Engineer: The target is an archaeal tRNA uridine(34) hydroxylase N-terminal domain-containing protein, possibly just one domain: MWTNISAYKFLDMPEFEELREPLKEFCDSHGIYGTILLSPEGINIFLSAPREKIDIFVDHIKSDERFSDIWVKYSESEDCAFRKMNVRLKKEIISMGDPSVKPHEFTGNHIQPRNSKNG

The starting design is a 69-residue minibinder: DDDDDDEEAIIEVMSLIQALIDIAKKLDKKEAKEIGKELKKILEDLIKKYPNFSSILEILLREVEEILQ

Backbone model:
Amino acid sequence: MWTNISAYKFLDMPEFEELREPLKEFCDSHGIYGTILLSPEGINIFLSAPREKIDIFVDHIKSDERFSDIWVKYSESEDCAFRKMNVRLKKEIISMGDPSVKPHEFTGNHIQPRNSKNG
Amino acid sequence: DDDDDDEEAIIEVMSLIQALIDIAKKLDKKEAKEIGKELKKILEDLIKKYPNFSSILEILLREVEEILQ
């Protein structure tokens, strides 16, 4: 049985690169699979592991004051979706990195595509 | 490892969906539901296209369904 999480927090993180290796080491040492995306604009987390390991990770990430309020959602599955653990650095996580993004700009239900449109 | 393009693609899409969920949670309920309706359609299609990621995609879908309540 695998416990899966989806978590994120968007914040100004100019020191984001320093998080990569410690997070990779933490997840590897606990047998946690998935992908963490790091950027100057925040963190995106998709992980799968046994429940107790996920709980350890959630406590770990929330111990950082920047992420103490991170919103985590859970699911359970019989299989792990991920083949390995990656912590990746990105220049931007949000293609809408424009700070003026407003509710009115979403009239018409527009979602801005990125370069990886063919997947 | 350059040959995991499908996984990289779905991860990028899921991260965009997380960002849109975050935006929707900060909007009034009517505007949030407009975004939620589109996200639901997208997520349902993604589950069909990437069934091996359904366990993660369903997390996002449940968040969207909460928005649509």

Where do they meet?

Analyst: Binder helices 1 and 3 lie against target strands carrying Tyr8, Leu37 and Phe46, beside a loop bearing Phe82 and Arg83. All structures and outcomes here are computed, with no experimental confirmation.

Engineer: The first binder mutant has aspartate in place of Glu12, alanine in place of Ser15 and tyrosine in place of Asp22. Beneficial, detrimental or neutral?

Analyst: Beneficial, by prediction, so it becomes the running best. All three sit in helix 1. Asp12 keeps the salt bridge to target Lys90 and adds one to Arg88, while Ala15 still rests against target Asn44. Tyr22 meets target Tyr8 and Phe10, rings that plausibly prefer an aromatic neighbor to a charge. The credit is shared.

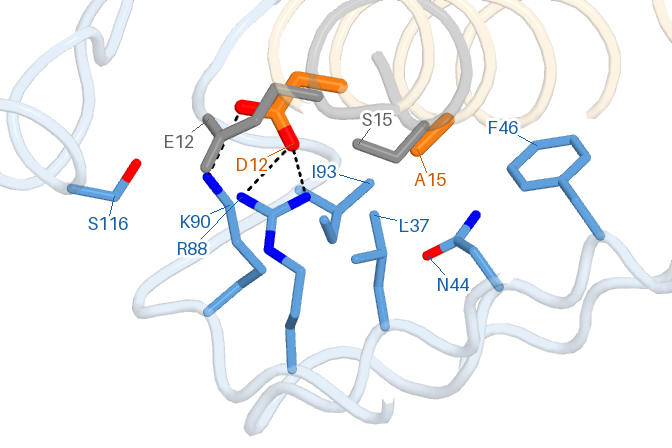
Aspartate in place of Glu12 and alanine in place of Ser15 near target Asn44, Arg88 and Lys90, with old side chains gray, new ones orange and target residues blue. Each close-up shows one of several predicted models, with close polar atoms joined by dashes; only those that persist from model to model count as bonds in the text.

Engineer: What is expected from valine in place of Ile11, leucine in place of Asp12 and tyrosine in place of Glu63?

Analyst: Likely impaired relative to the running best. Val11 loses target Phe82, and uncharged Leu12 forfeits both salt bridges. Tyr63, in helix 3, gains hydrogen bonds to the target backbone, but Tyr22 leaves target Tyr8. The new bonds apparently cannot offset the losses.

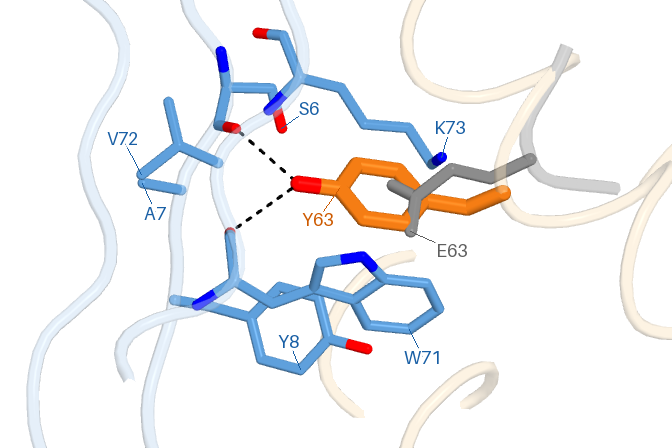
Tyrosine in place of Glu63 near target Ser6, Tyr8, Trp71 and Lys73.

Engineer: Would valine in place of Ala9, glutamine in place of Arg62 and tyrosine in place of Glu66 hurt?

Analyst: No, predicted binding stays about the same, and we keep the running best. None of the new residues holds a steady contact. Arg62's hydrogen bond to the backbone of target Tyr74 seems dispensable, although a new salt bridge from Glu63 to target Lys73 may compensate.

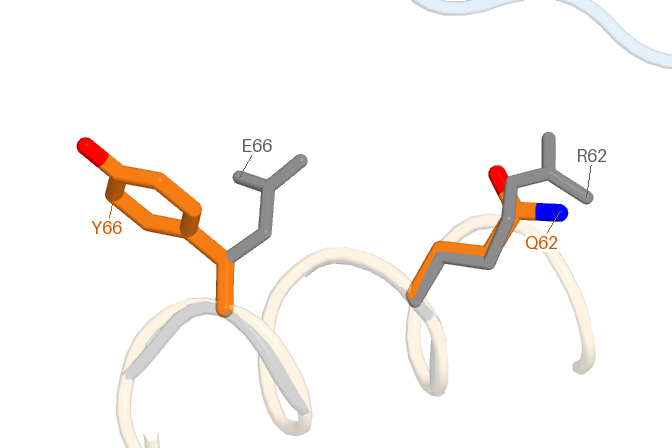
Glutamine in place of Arg62 and tyrosine in place of Glu66, with no target residue close enough to draw.

Engineer: Label arginine in place of both Asp4 and Glu7, threonine in place of Ala15 and leucine in place of Arg62.

Analyst: Strongly detrimental in the prediction. Arg4 loses the salt bridge to target Lys84, and Arg7 brings positive charge beside target Arg83. Bulkier Thr15 reaches target Leu37 while Ile11 loses Leu37 and Phe46, which suggests crowding. Leu62 gives up the backbone hydrogen bond.

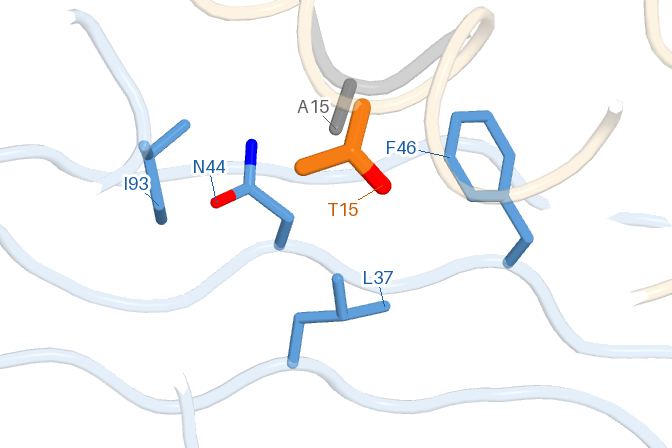
Threonine in place of Ala15 near target Leu37, Asn44 and Phe46.

Engineer: What is the outlook for arginine in place of Glu8, tyrosine in place of Leu16 and alanine in place of Leu39?

Analyst: Likely improved, making this the running best. The contacts do not explain why. Arg8 lies against target Arg88 despite their like charges, Tyr16 only grazes the target, and position 39, in helix 2, has no steady contact before or after.

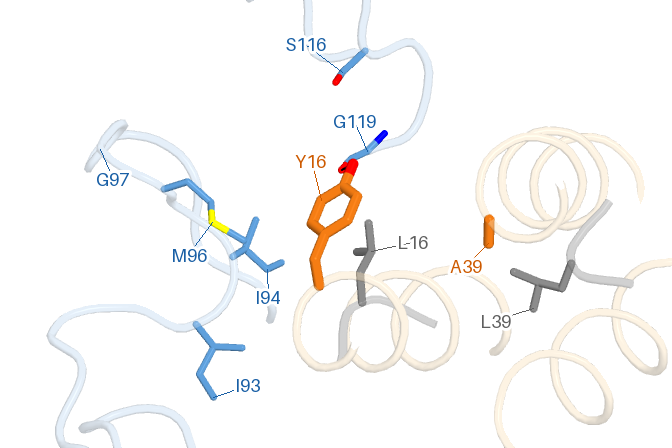
Tyrosine in place of Leu16 and alanine in place of Leu39, with target Ile93, Ile94 and Met96.

Engineer: Is there a cost to arginine in place of Ala9, isoleucine in place of Val13 and arginine in place of Glu38?

Analyst: No, the modelled interaction is about the same, so the running best stands. Neither the old nor the new residues steadily touch the target.

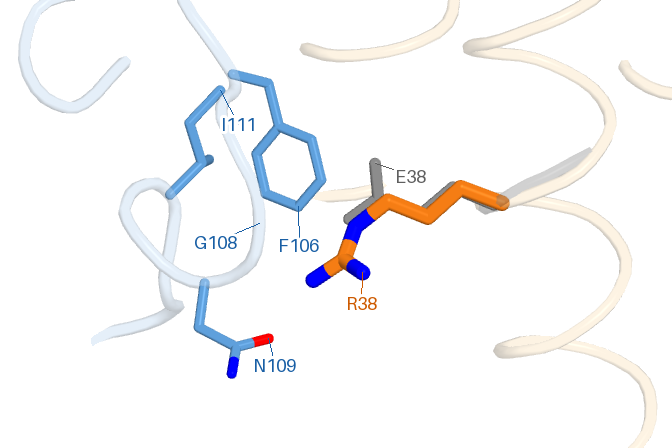
Arginine in place of Glu38 near target Phe106, Asn109 and Ile111.

Engineer: How would you classify leucine in place of Tyr22, threonine in place of Phe53 and proline in place of Leu60?

Analyst: Detrimental, by a large predicted margin. Leu22 keeps target Phe10 but loses Tyr8. In the loop before helix 3, Thr53 gives up the phenyl ring's packing against target Ala81 and Phe82. Proline may distort that helix, where Ile56 loses target Phe46.

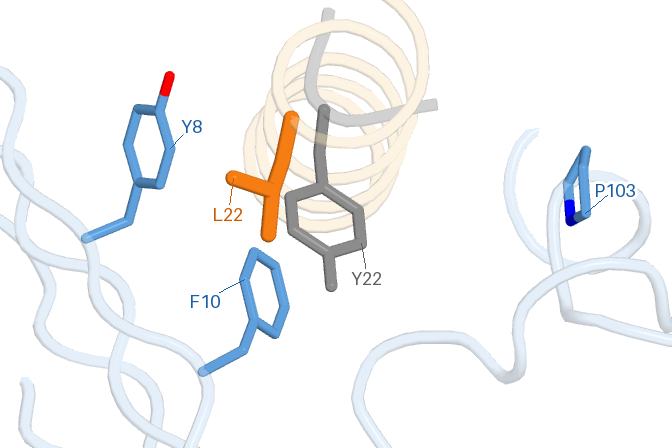
Leucine in place of Tyr22 near target Tyr8 and Phe10.

Engineer: Report on valine in place of Ala19, isoleucine in place of Leu27, leucine in place of Glu34 and glutamine in place of Glu63.

Analyst: Likely comparable to the running best, which stays. Val19 retains target Phe10 and Ile94, and positions 27 and 34 contribute little contact. Gln63 lies against target Lys73 as glutamate does, suggesting the charge is optional.

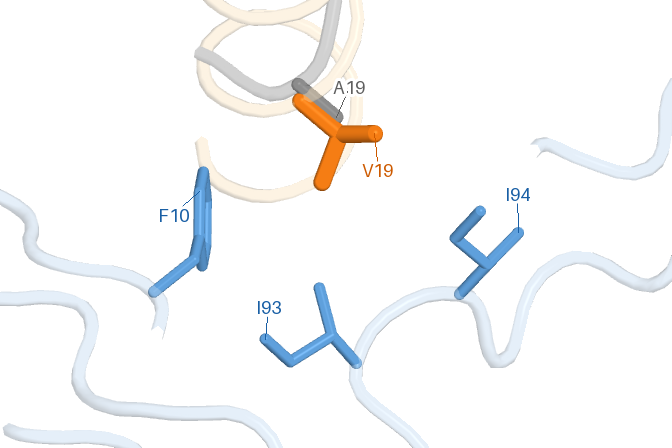
Valine in place of Ala19 near target Phe10, Ile93 and Ile94.

Engineer: Do phenylalanine in place of Tyr16, glutamine in place of Leu20 and threonine in place of Phe53 weaken the interaction?

Analyst: Yes, they are predicted to. The pose shifts, and Phe16 settles against target Met96, while position 20 still lacks steady contact. Thr53 again loses target Ala81 and Phe82, making that missing nonpolar packing the likeliest cause.

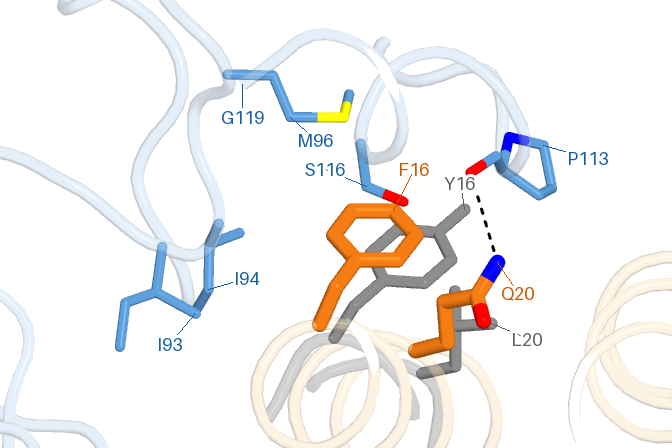
Phenylalanine in place of Tyr16 and glutamine in place of Leu20 near target Ile94 and Met96.

Engineer: Choose a label for valine in place of Ile11, lysine in place of Asn52, alanine in place of Ser55 and isoleucine in place of Leu68.

Analyst: Beneficial, as modelled, and we carry it forward. Val11 loses target Phe82 but keeps Thr35, Leu37 and Phe46, so valine alone probably does not explain the earlier setback. Ala55 drops a hydrogen bond to target Asn4, retaining its backbone bond to Ser75. Lys52 and Ile68 make little or no contact. Glu7 gains a hydrogen bond to the backbone of target Arg83, but the source of the improvement is unclear.

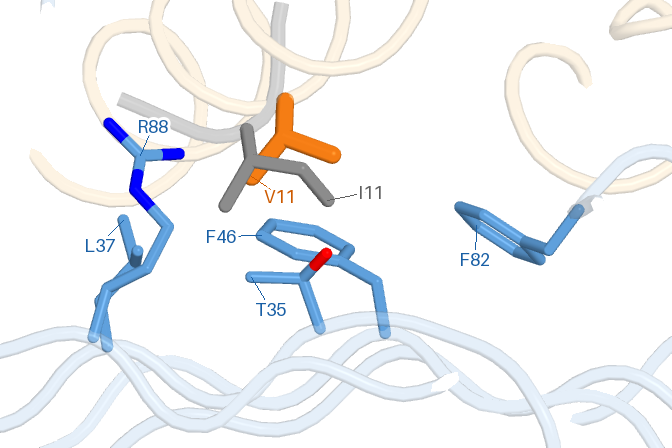
Valine in place of Ile11 near target Thr35, Leu37, Phe46 and Phe82.

Engineer: What is the forecast for arginine in place of Glu7, lysine in place of Ala19, proline in place of Tyr22 and valine in place of Ile59?

Analyst: Likely much impaired. The pose shifts, with Arg7 again near positive target Arg83, and Lys19 against nonpolar target Phe10 and Ile93. Pro22 loses target Tyr8 and may disrupt helix 1. In helix 3, Ile59 spans two target strands, whereas shorter Val59 loses Asn4, Ile5 and Tyr74.

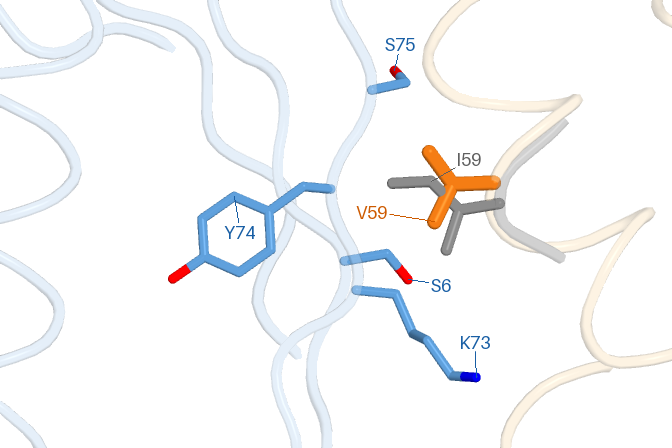
Valine in place of Ile59 near target Ser6, Lys73, Tyr74 and Ser75.

Engineer: Does binding suffer with tryptophan in place of Arg8, isoleucine in place of Tyr22 and glutamine in place of Ile59?

Analyst: Yes, the predicted loss is large. Trp8 and Ile22 keep their target partners, but polar Gln59 retains only target Lys73. The pose moves, and Gln18 loses its hydrogen bonds to target Ser6 and Ala7. Ile59 may therefore help seat both helices.

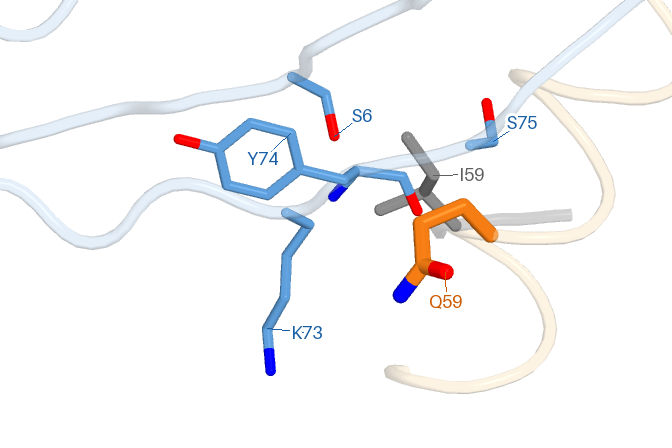
Glutamine in place of Ile59 near target Ser6, Lys73, Tyr74 and Ser75.

Engineer: Which label fits alanine in place of Gln18, valine in place of Ile23, aspartate in place of Lys52 and valine in place of Ile59?

Analyst: Detrimental, the prediction says. Ala18, in helix 1, cannot make glutamine's hydrogen bonds to target Ser6, Asn44 and the Ala7 backbone. Val59 again covers less of the strands, and the pose shifts. Val23 and Asp52 only brush the target, so the other two are likelier causes.

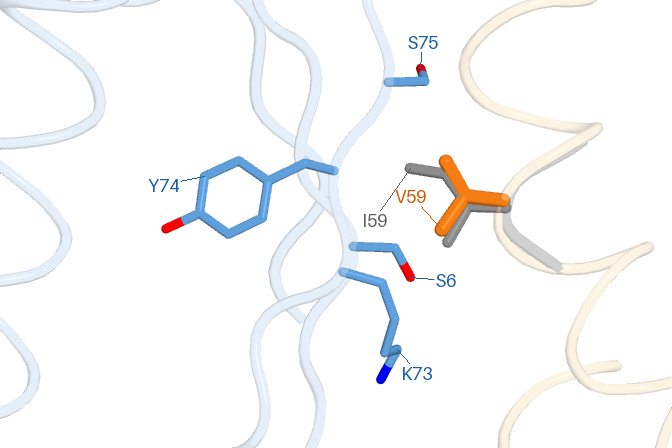
Valine in place of Ile59 beside target Ser6, Lys73, Tyr74 and Ser75.

Engineer: How do arginine in place of Ala9, histidine in place of Lys25 and arginine in place of Glu38 compare?

Analyst: Likely comparable, leaving the running best unchanged. His25 skims target Tyr8 as lysine does, and positions 9 and 38 still have no steady partner.

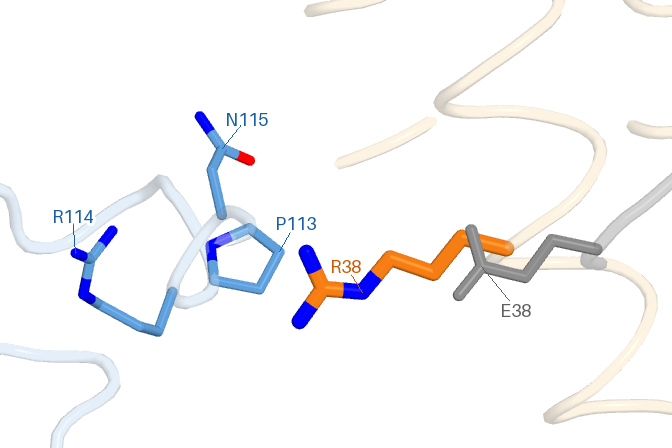
Arginine in place of Glu38 near target Pro113, Arg114 and Asn115.

Engineer: Is any harm expected from alanine in place of Asp3, glutamate in place of Arg8, isoleucine in place of Val13 and arginine in place of Lys25?

Analyst: No, predicted binding holds about level, and the running best stays. Ala3 loses a salt bridge to target Arg83 while Glu8 gains one to Arg88, so they may cancel. Ile13 and Arg25 hardly reach the target.

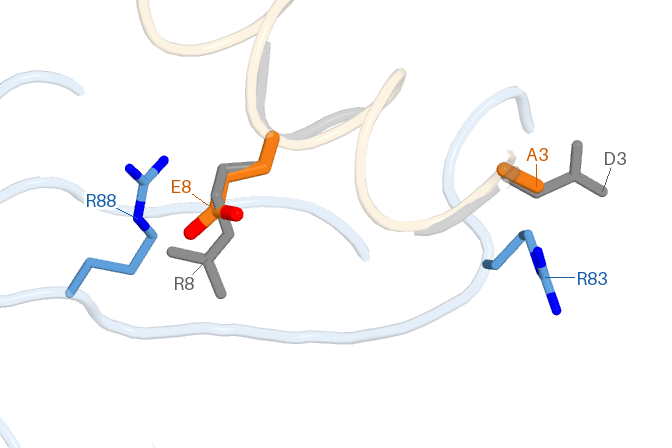
Glutamate in place of Arg8 and alanine in place of Asp3 near target Arg83 and Arg88.

Engineer: Give a label for isoleucine in place of Val13, glutamine in place of Leu20 and serine in place of Leu27.

Analyst: Neutral, by prediction, so none is kept. Gln20 newly meets target Gly97, while positions 13 and 27 remain without steady contact. Tolerance of Gln20 here supports suspecting Thr53 in the earlier mutant containing both.

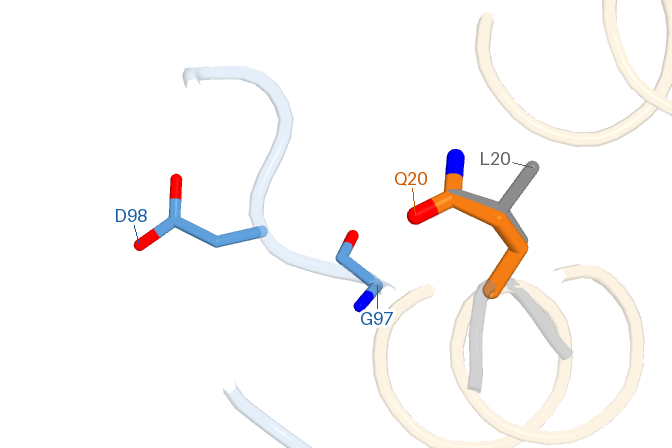
Glutamine in place of Leu20 near target Gly97 and Asp98.

Engineer: What is expected from lysine in place of Glu7, methionine in place of Ala15, asparagine in place of Tyr22 and phenylalanine in place of Ile59?

Analyst: Likely severely impaired. No reliable binding arrangement emerges, so the new contacts are unknown. Positive charge near target Arg83, extra bulk at 15 and 59, and the missing ring at 22 could each contribute.

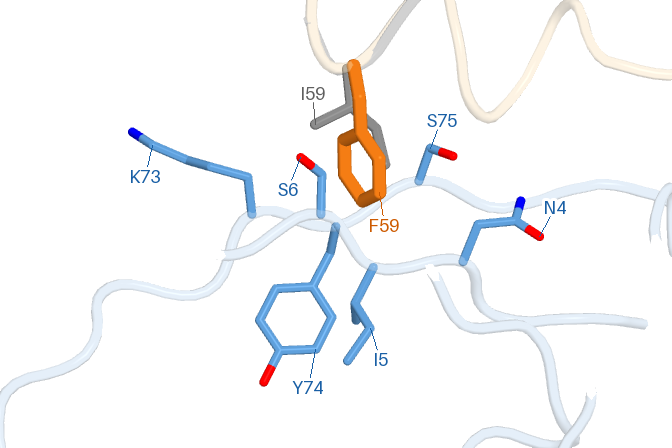
Phenylalanine in place of Ile59, overlaid on the running best's pose near target Asn4, Ser6, Lys73 and Ser75.

Engineer: Which design comes out best, and what does this target want?

Analyst: The mutant that adds Val11, Lys52, Ala55 and Ile68 has a confidently modelled interface and far better predicted binding than the start: DDDDDDERAIVDVMAYIQALIYIAKKLDKKEAKEIGKEAKKILEDLIKKYPKFSAILEILLREVEEIIQ

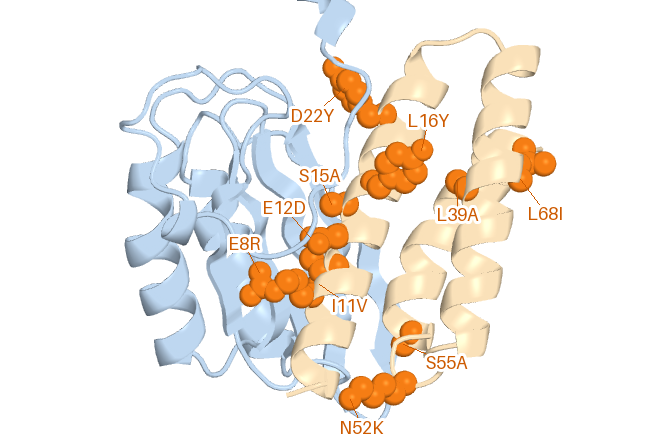
The final complex, with the target pale blue, the binder pale orange and side chains differing from the start as orange spheres.

Analyst: Because substitutions come in groups, individual preferences are inferred. The predictions favor Ile59 across the strands, Gln18 hydrogen-bonding to target Ser6, Ala7 and Asn44, and aromatic rings at 22 and 53 against target Tyr8 and Phe10, and Ala81 and Phe82, respectively. Nonpolar Val11, Met14 and Ile56 cover target Phe46, and position 15 is best kept small. Acidic residues at 4, 7 and 12 suit target Lys84, Arg83 and Arg88, although position 8 tolerates either charge. The predictions disfavor positive charge at 4 or 7, proline within the contacting helices, and smaller, polar or bulkier replacements for Ile59.